Interviewer: The starting design is an antibody Fv against a bacterial TusA family sulfurtransferase.

Target: MSELPDAHVEWDAGRLGCGEVLVMLRSRMRRLAGGQVLKVTVRDLGAPEEMPAWCRMTRRRLLRADHPDYWIEQRQEP

Starting design: VH: QVQLQESGAELVRPGASVKLSCKASGYTSTSYFSNWVKQRPGQGLEWIGNIDSDNDKTNYNQKFKDKATLTVDKSSNTAYIQLSSPTSEDSAVYYCTRTDGDGVYWGQGTTLTVSA VL: DIQLTQSPALMSASPGEKVTMTCSASSSVTFVYWYQQKPRSSPKPWIYLVNGLASGVPARFSGSGSGTSYSLTISSMEAEDAATYYCQQLSLTSSTFGGGTKLELK

Backbone model:
Amino acid sequence: MSELPDAHVEWDAGRLGCGEVLVMLRSRMRRLAGGQVLKVTVRDLGAPEEMPAWCRMTRRRLLRADHPDYWIEQRQEP
Amino acid sequence: QVQLQESGAELVRPGASVKLSCKASGYTSTSYFSNWVKQRPGQGLEWIGNIDSDNDKTNYNQKFKDKATLTVDKSSNTAYIQLSSPTSEDSAVYYCTRTDGDGVYWGQGTTLTVSA
Amino acid sequence: DIQLTQSPALMSASPGEKVTMTCSASSSVTFVYWYQQKPRSSPKPWIYLVNGLASGVPARFSGSGSGTSYSLTISSMEAEDAATYYCQQLSLTSSTFGGGTKLELK
């Protein structure tokens, strides 16, 4: 059994650069209810630094970071 | 709804340290970034610095490093800026802001006047 | 260390015109915000994270950009849009505002 929660939504960002991914990420996360998890695949080499920073700045929990995959929990509060 | 209520206008003599406050209401998160922004009359916006409520770590614009001290009191949901050795150059409106996710909140501003 | 240059510093537009203003960074930035400020008022959050409209912002506003080049666009100018607009880059440890673009009604 996986030790990680299953993602509620998965998004493969393809070859998008991390900056463009972060722009789109706000909109995609807002579609989730609090506590739901997005798995996003971000292949840009900047992602290991930028994805944790984005999660902290937007107060969303980064459940797992295993480049190129990131599991982000939508915050419980609006 | 979230409100950031800043302390009232201040008139101080040069050199007399002053501490401005910013109390949040309608705000339930204890994990946020608190920022302060300066705007002189007819001028643009200057970021002074921030403080992370989780660990009290501060970051300052180099221009304000020896001028401003940022603190937070999480129990009263209040952020503070202390300005040391004020001069006429410190006369401005000071805004507090707070970020905690998708939201950015601004206070109404506090006018500080440093007399000549 | 990152400088934001807003262009133009001053512009005017007639009702119905498309308005575009720019914010250029001295090096690549990720988190860009926009604010609207009218005289005697505090700045209001306008656009979050490049392209997310703040609550109550009319749909005629949009934001775009990446890397070092960002823009704010009004698809059709209205009188109430006359204001000064500021861009801001924000990181965990620092932030910079642009010098502002003053938009006047022609």
């Amino acid at each position: 059994m996986s030790e990680l929660p299953d993602a509620h939504v998965e998004w493969d960002a393809g070859r998008l650069g991390c900056g463009e991914v972060l722009v789109m990420l706000r909109s995609r996360m807002r579609r989730l209810a609090g506590g739901q998890v997005l798995k996003v695949t971000v292949r840009d080499l900047g992602a290991p630094e930028e994805m944790p920073a984005w999660c902290r700045m937007t107060r969303r929990r980064l459940l797992r970071a295993d480049h190129p995959d990131y599991w982000i929990e939508q915050r419980q509060e609006p | 709804q979230v409100q950031l209520q800043e302390s009232g206008a201040e008139l101080v003599r040069p050199g007399a340290s002053v501490k401005l406050s910013c109390k949040a209401s309608g705000y339930t998160s204890t994990s946020y970034f608190s920022n302060w922004v300066k705007q002189r009359p007819g001028q643009g916006l200057e970021w002074i610095g921030n403080i992370d409520s989780d660990n009290d770590k501060t970051n300052y614009n180099q221009k304000f490093k020896d001028k401003a001290t940022l603190t937070v009191d999480k129990s009263s949901n209040t952020a503070y800026i202390q300005l040391s050795s004020p001069t006429s150059e410190d006369s401005a409106v000071y805004y507090c802001t707070r970020t905690d996710g998708d939201g950015v909140y601004w206070g109404q501003g506090t006018t500080l006047t440093v007399s000549a | 260390d990152i400088q934001l240059t807003q262009s133009p510093a001053l512009m005017s537009a007639s009702p119905g015109e498309k308005v575009t203003m720019t914010c250029s960074a001295s090096s690549s930035v990720t988190f860009v915000y926009w604010y609207q400020q009218k005289p005697r008022s505090s700045p209001k959050p306008w656009i979050y994270l490049v392209n997310g409209l703040a609550s109550g912002v009319p749909a005629r506003f949009s934001g775009s950009g990446s890397g070092t080049s960002y823009s704010l666009t009004i698809s059709s100018m209205e009188a109430e849009d006359a204001a000064t607009y500021y861009c801001q880059q924000l990181s965990l440890t620092s932030s910079t505002f642009g010098g502002g673009t003053k938009l006047e009604l022609k």

How does it sit?

Designer: Every structure and outcome here is a computed prediction, not a laboratory measurement. H: and L: mark the binder's heavy and light chains, each numbered sequentially; unprefixed residues are the target's. The heavy chain faces arginines: H:Asp102 forms salt bridges with Arg26, Arg30 and Arg60, H:Asp52 pairs with Arg56, and hydrogen bonds reach Arg59 and Arg75. L:Phe31, L:Leu90 and L:Leu92 gather around Met57 on a target helix.

Interviewer: Is L:L49F/L:G52I enhancing, neutral or detrimental for affinity?

Designer: Neutral, as predicted, so the starting design stays. In CDR-L2, L:Phe49 lies against Trp54, Met57 and Thr58, where leucine only grazed Val23 and Trp54, and L:Ile52 newly reaches Leu22 and Val23. Losses elsewhere, including H:Asp102's bridge to Arg60, may offset these gains.

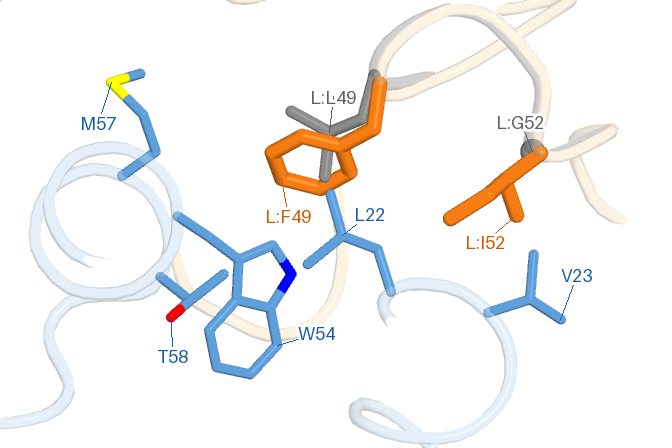
L:L49F/L:G52I near Leu22, Val23, Trp54, Met57 and Thr58, with the old binder laid onto the new pose, old side chains gray, new ones orange and target residues blue. Each close-up shows one of several predicted models, with close polar atoms joined by dashes; the text goes by what most predictions agree on, which may be fewer bonds.

Interviewer: Does H:T99L leave binding intact?

Designer: Yes, and it improves predicted binding, becoming the running best. This CDR-H3 threonine had no steady partner, whereas leucine meets Met57, probably a good match for that nonpolar side chain. H:Phe33 also gains contact with Met57, and H:Gly101 forms a backbone hydrogen bond with Thr58.

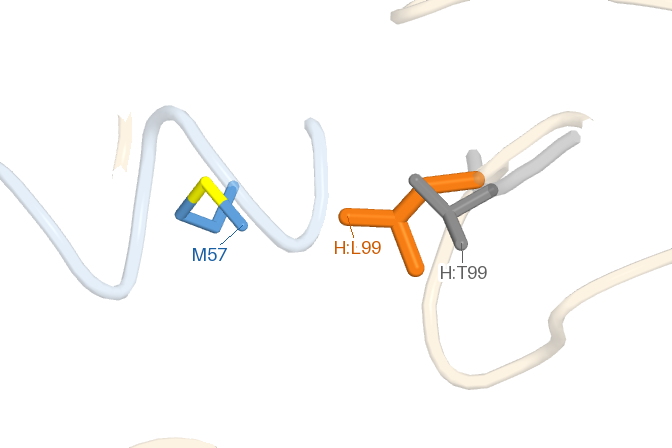
H:T99L beside Met57.

Interviewer: I need something at least as good as the running best. Does H:G101D/L:Y48F clear that bar?

Designer: No, it is predicted to fall far short. H:Gly101 bonded to Thr58's backbone, and the framework residue L:Tyr48 brushed Arg26. The variant cannot be placed reliably, so no new contacts explain the drop.

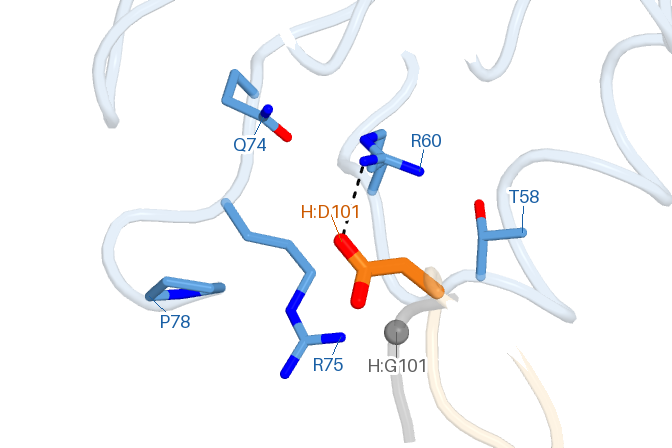
H:G101D among Thr58, Arg60, Gln74, Arg75 and Pro78.

Interviewer: Would H:F33Y/H:L99T outcompete the running best?

Designer: No, it is expected to lose. In CDR-H1, H:Phe33 touched Arg56, Met57 and Arg59; tyrosine keeps only Arg59. H:Thr99 gives up Met57, and the backbone bond to Thr58 disappears. Undoing the helpful leucine probably contributes, leaving the tyrosine's own effect unclear.

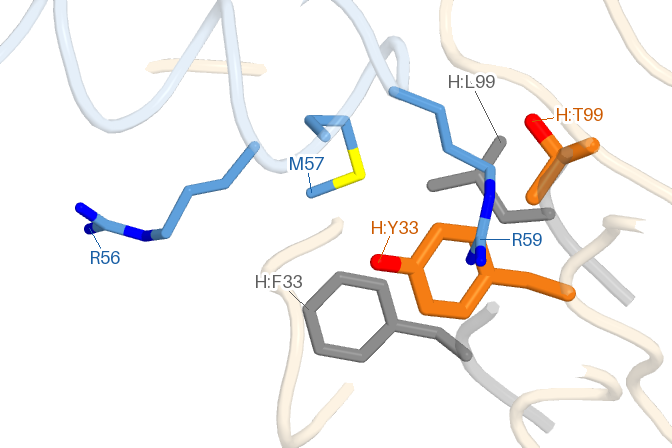
H:F33Y/H:L99T with Arg56, Met57 and Arg59.

Interviewer: Hypothetically, would H:Y32N/H:F33E make binding worse or better?

Designer: Far worse in the prediction, with no dependable pose. H:Tyr32's backbone bonded to Arg59, while H:Phe33 rested on Arg56, Met57 and Arg59. Replacing both rings with polar groups may cost packing or loop shape, even with arginines nearby to attract glutamate.

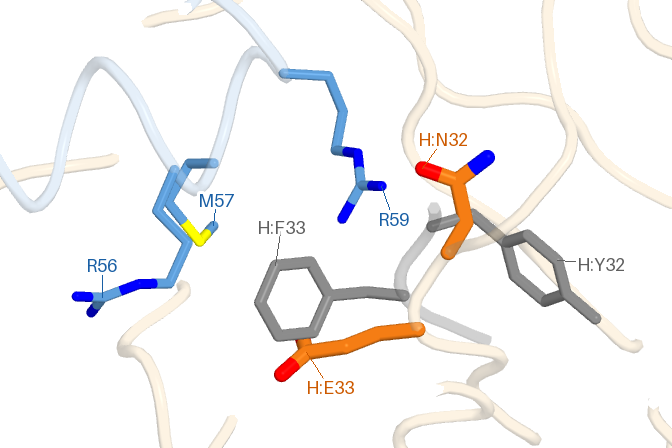
H:Y32N/H:F33E near Arg56, Met57 and Arg59.

Interviewer: How would you classify H:N55I/H:G101W: enhancing, neutral or detrimental?

Designer: Strongly detrimental to predicted binding. H:Asn55 in CDR-H2 only skimmed Arg56, and H:Gly101 held Thr58's backbone. No trustworthy arrangement emerges with the more hydrophobic replacements, so the cause remains open.

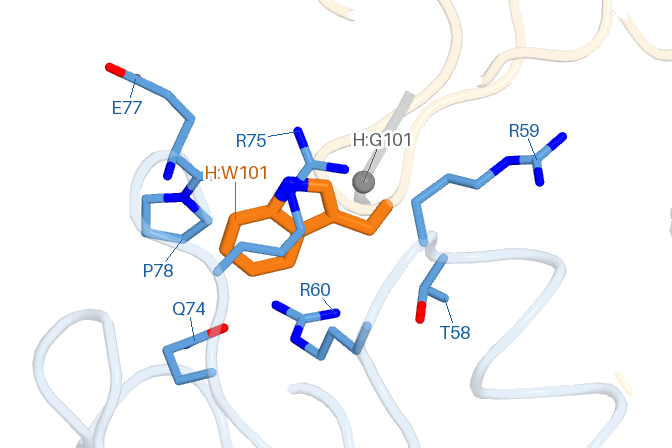
H:G101W laid onto the earlier design's pose, near Thr58, Arg60, Arg75 and Pro78.

Interviewer: Does binding survive H:Y32E/L:S91T intact?

Designer: No, modelled binding is impaired. H:Glu32 loses the backbone bond to Arg59, while L:Thr91 in CDR-L3 grazes Met57 as serine did. H:Phe33 also leaves Met57 and Arg59, and H:Asp52 loses a bridge to Arg59, suggesting that the neighbouring heavy loops are disturbed.

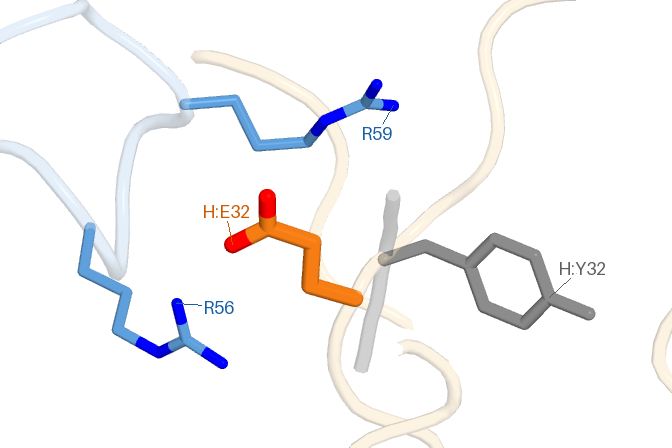
H:Y32E beside Arg56 and Arg59.

Interviewer: Does L:L49Q/L:N51K at least match the running best?

Designer: No, the prediction puts it far below, without a settled pose. L:Leu49 leaned on Arg26, and L:Asn51 hardly reached Val23. Glutamine may weaken that packing and lysine may repel Arg26, but their effects cannot be separated.

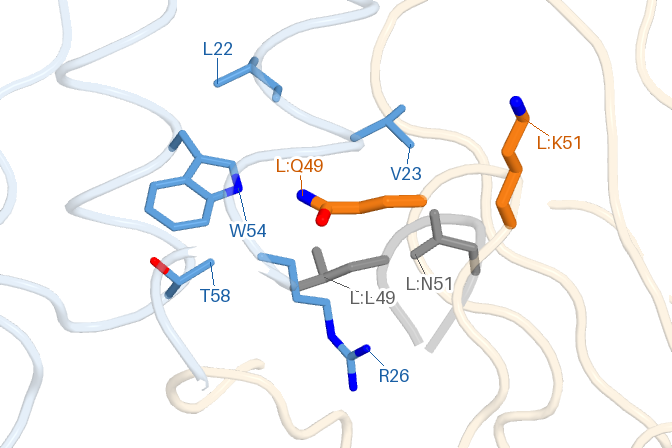
L:L49Q/L:N51K near Leu22, Val23, Arg26, Trp54 and Thr58.

Interviewer: Would L:L49I/L:N51D beat the running best to the target?

Designer: Yes, it is predicted to, and both changes carry forward. L:Ile49 preserves leucine's contact with Arg26, while L:Asp51 trades a faint touch on Val23 for a salt bridge with Arg26. L:Phe31 also reaches Thr58. Complementary charge with retained packing is a plausible explanation.

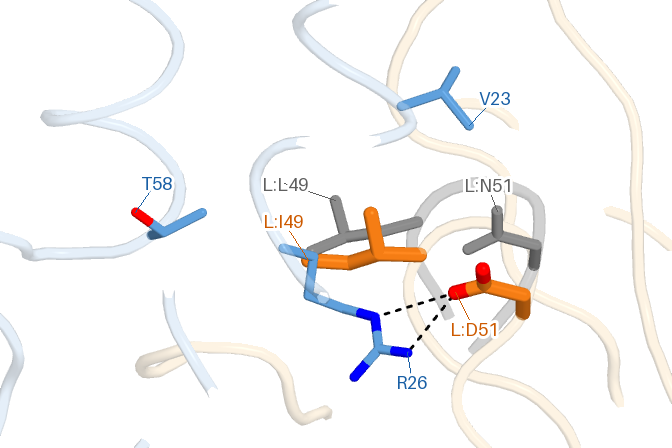
L:L49I/L:N51D with Val23, Arg26 and Thr58.

Interviewer: Would H:G101Y/H:G103Y make this a worse binder or a better one?

Designer: Better, as computed, and it becomes the running best. Both glycines were making little or no contact. H:Tyr101 bonds backbone to backbone with Thr58, hydrogen-bonds to Arg60 and Gln74, and nestles against Arg60, Arg75, Glu77 and Pro78. H:Tyr103 hydrogen-bonds to Arg30 and Glu77 and touches Pro78. A broad ring with a polar tip seems to suit this charged patch, though neither change earns the credit alone.

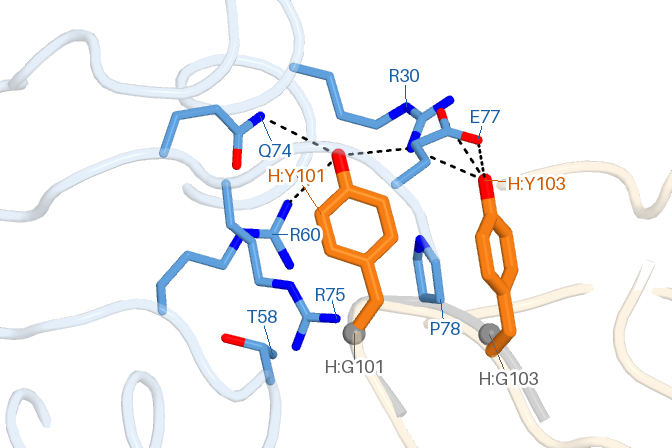
H:G101Y/H:G103Y among Arg30, Thr58, Arg60, Gln74, Arg75, Glu77 and Pro78.

Interviewer: Is the effect of H:Y101V/L:L92I enhancing, neutral or detrimental?

Designer: Detrimental, by a large predicted margin. H:Val101 retains only Arg75 among tyrosine's partners, and L:Ile92 keeps Arg56 and Met57 but drops Ala53. H:Tyr103 also loses Glu77, and H:Asp102 its bridge to Arg26, hinting that the ring supports the surrounding loop.

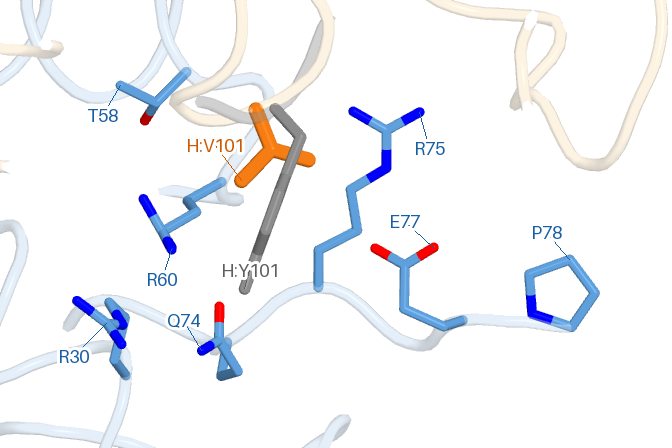
H:Y101V near Thr58, Arg60, Gln74, Arg75 and Glu77.

Interviewer: Does H:Y32D/H:F33Y preserve binding?

Designer: No, it severely impairs predicted binding. Both original residues engaged Arg59, H:Tyr32 through its backbone and H:Phe33 through packing. The variant's placement is too uncertain to read, but the result fits a CDR-H1 that tolerates change poorly.

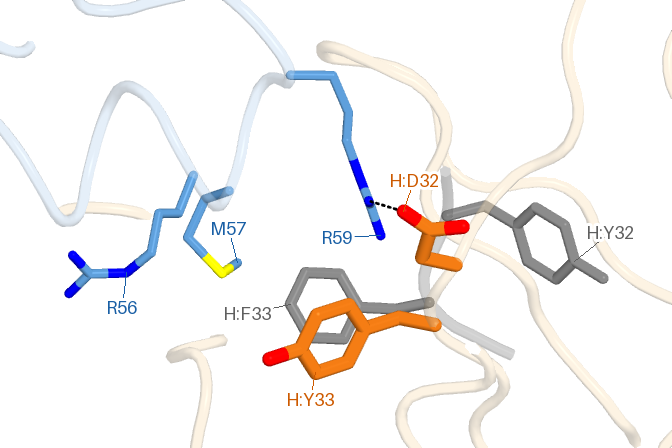
H:Y32D/H:F33Y beside Arg56, Met57 and Arg59.

Interviewer: Is H:Y101G/L:D51S at least as good as the running best?

Designer: No, it is expected to fall far short. Glycine leaves only glancing contacts where tyrosine bonded and packed, and L:Ser51 brushes Val23 instead of pairing with Arg26. H:Asp102's bridge to Arg30 and H:Tyr103's hold on Glu77 also go. Either change could contribute.

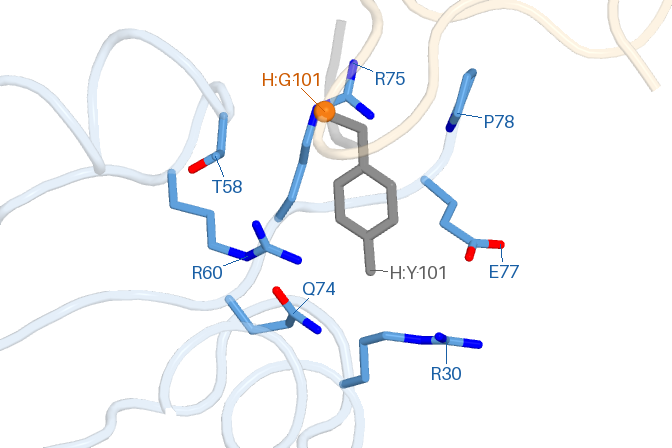
H:Y101G with Arg30, Thr58, Arg60, Arg75 and Glu77.

Interviewer: Would L:S91H/L:L92M win a competition with the running best?

Designer: No, it is predicted to lose. L:His91 only skims Glu50 and Met57, adding little over serine. L:Met92 keeps Arg56 and Met57 but loses Ala53, as isoleucine did. Leucine's shape may fit this helix better, though the contacts offer only a weak explanation.

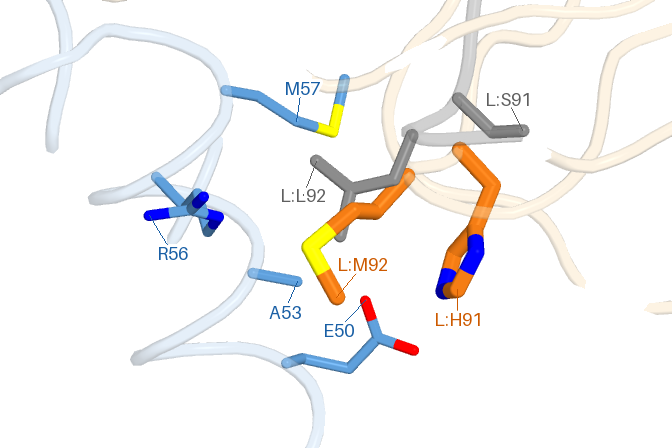
L:S91H/L:L92M near Glu50, Ala53, Arg56 and Met57.

Interviewer: Hypothetically, is binding worse or better with H:D52Y/H:N55L?

Designer: Much worse, as modelled. H:Asp52's salt bridges to Arg56 and Arg59 give way to a tyrosine that scarcely meets Arg56, and H:Leu55 loses asparagine's faint contact there. H:Tyr32, H:Phe33 and H:Asp54 lose their interactions with Arg59 too, so the negative charge may help organize this patch.

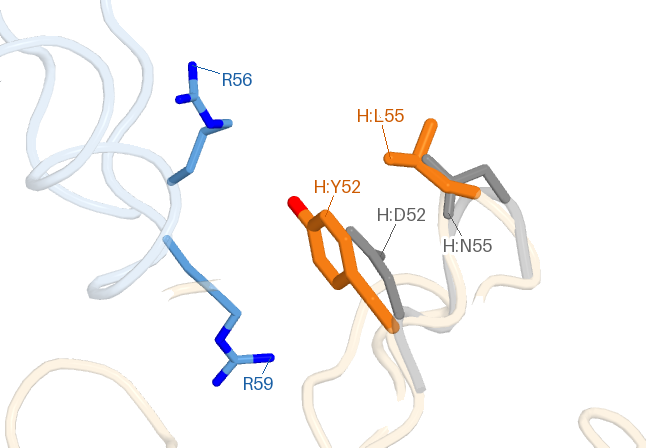
H:D52Y/H:N55L beside Arg56 and Arg59.

Interviewer: And H:Y101E/L:S91Y: enhancing, neutral or detrimental?

Designer: Heavily detrimental in the prediction, with no credible pose. Glutamate replaces the ring that lay against Arg60, Arg75, Glu77 and Pro78, while tyrosine adds bulk where serine grazed Met57. Lost packing or crowding could be responsible.

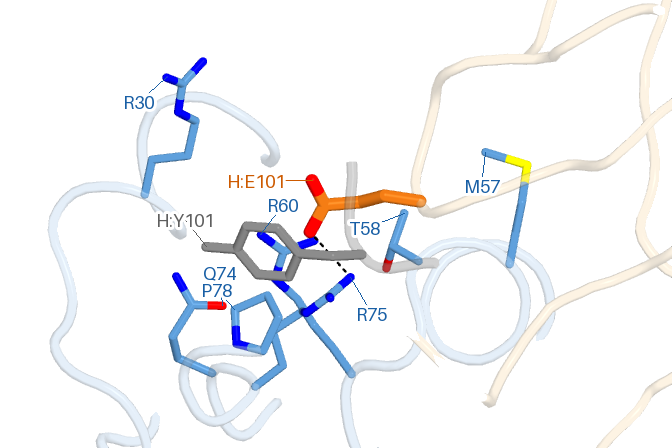
H:Y101E among Thr58, Arg60, Gln74, Arg75 and Pro78.

Interviewer: Which design comes out best overall?

Designer: The one carrying H:T99L/H:G101Y/H:G103Y/L:L49I/L:N51D. Its predicted binding is far better than the starting design's, with moderate confidence in the interface.

Final design: VH: QVQLQESGAELVRPGASVKLSCKASGYTSTSYFSNWVKQRPGQGLEWIGNIDSDNDKTNYNQKFKDKATLTVDKSSNTAYIQLSSPTSEDSAVYYCTRLDYDYVYWGQGTTLTVSA VL: DIQLTQSPALMSASPGEKVTMTCSASSSVTFVYWYQQKPRSSPKPWIYIVDGLASGVPARFSGSGSGTSYSLTISSMEAEDAATYYCQQLSLTSSTFGGGTKLELK

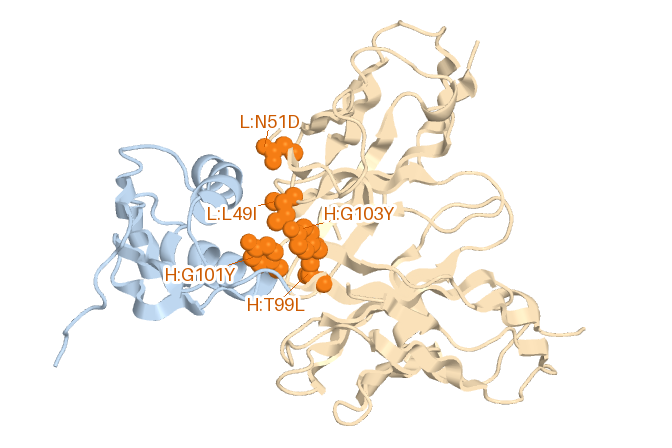
The whole final complex, with the target pale blue, the binder pale orange and side chains that differ from the start as orange spheres.

Interviewer: What does this target want from a binder?

Designer: The predictions favor well-placed acids facing its arginines: H:Asp52 and H:Asp54 at the Arg56 and Arg59 patch, H:Asp100 at Arg75, H:Asp102 among Arg26, Arg30 and Arg60, and L:Asp51 beside L:Ile49 at Arg26. Around Met57 they favor nonpolar side chains, namely H:Leu99, L:Phe31 and L:Leu92. Toward the target's C-terminal tail, they favor rings that also hydrogen-bond, H:Tyr101 and H:Tyr103.

Most changes come in pairs, so individual warnings are tentative. The predictions discourage replacing H:Tyr32, H:Phe33 or H:Tyr101, removing the bridging aspartates, enlarging L:Ser91 or putting lysine near Arg26. Negative charge alone appears insufficient: every variant with an acid at heavy position 32, 33 or 101 fares worse, despite the arginines nearby.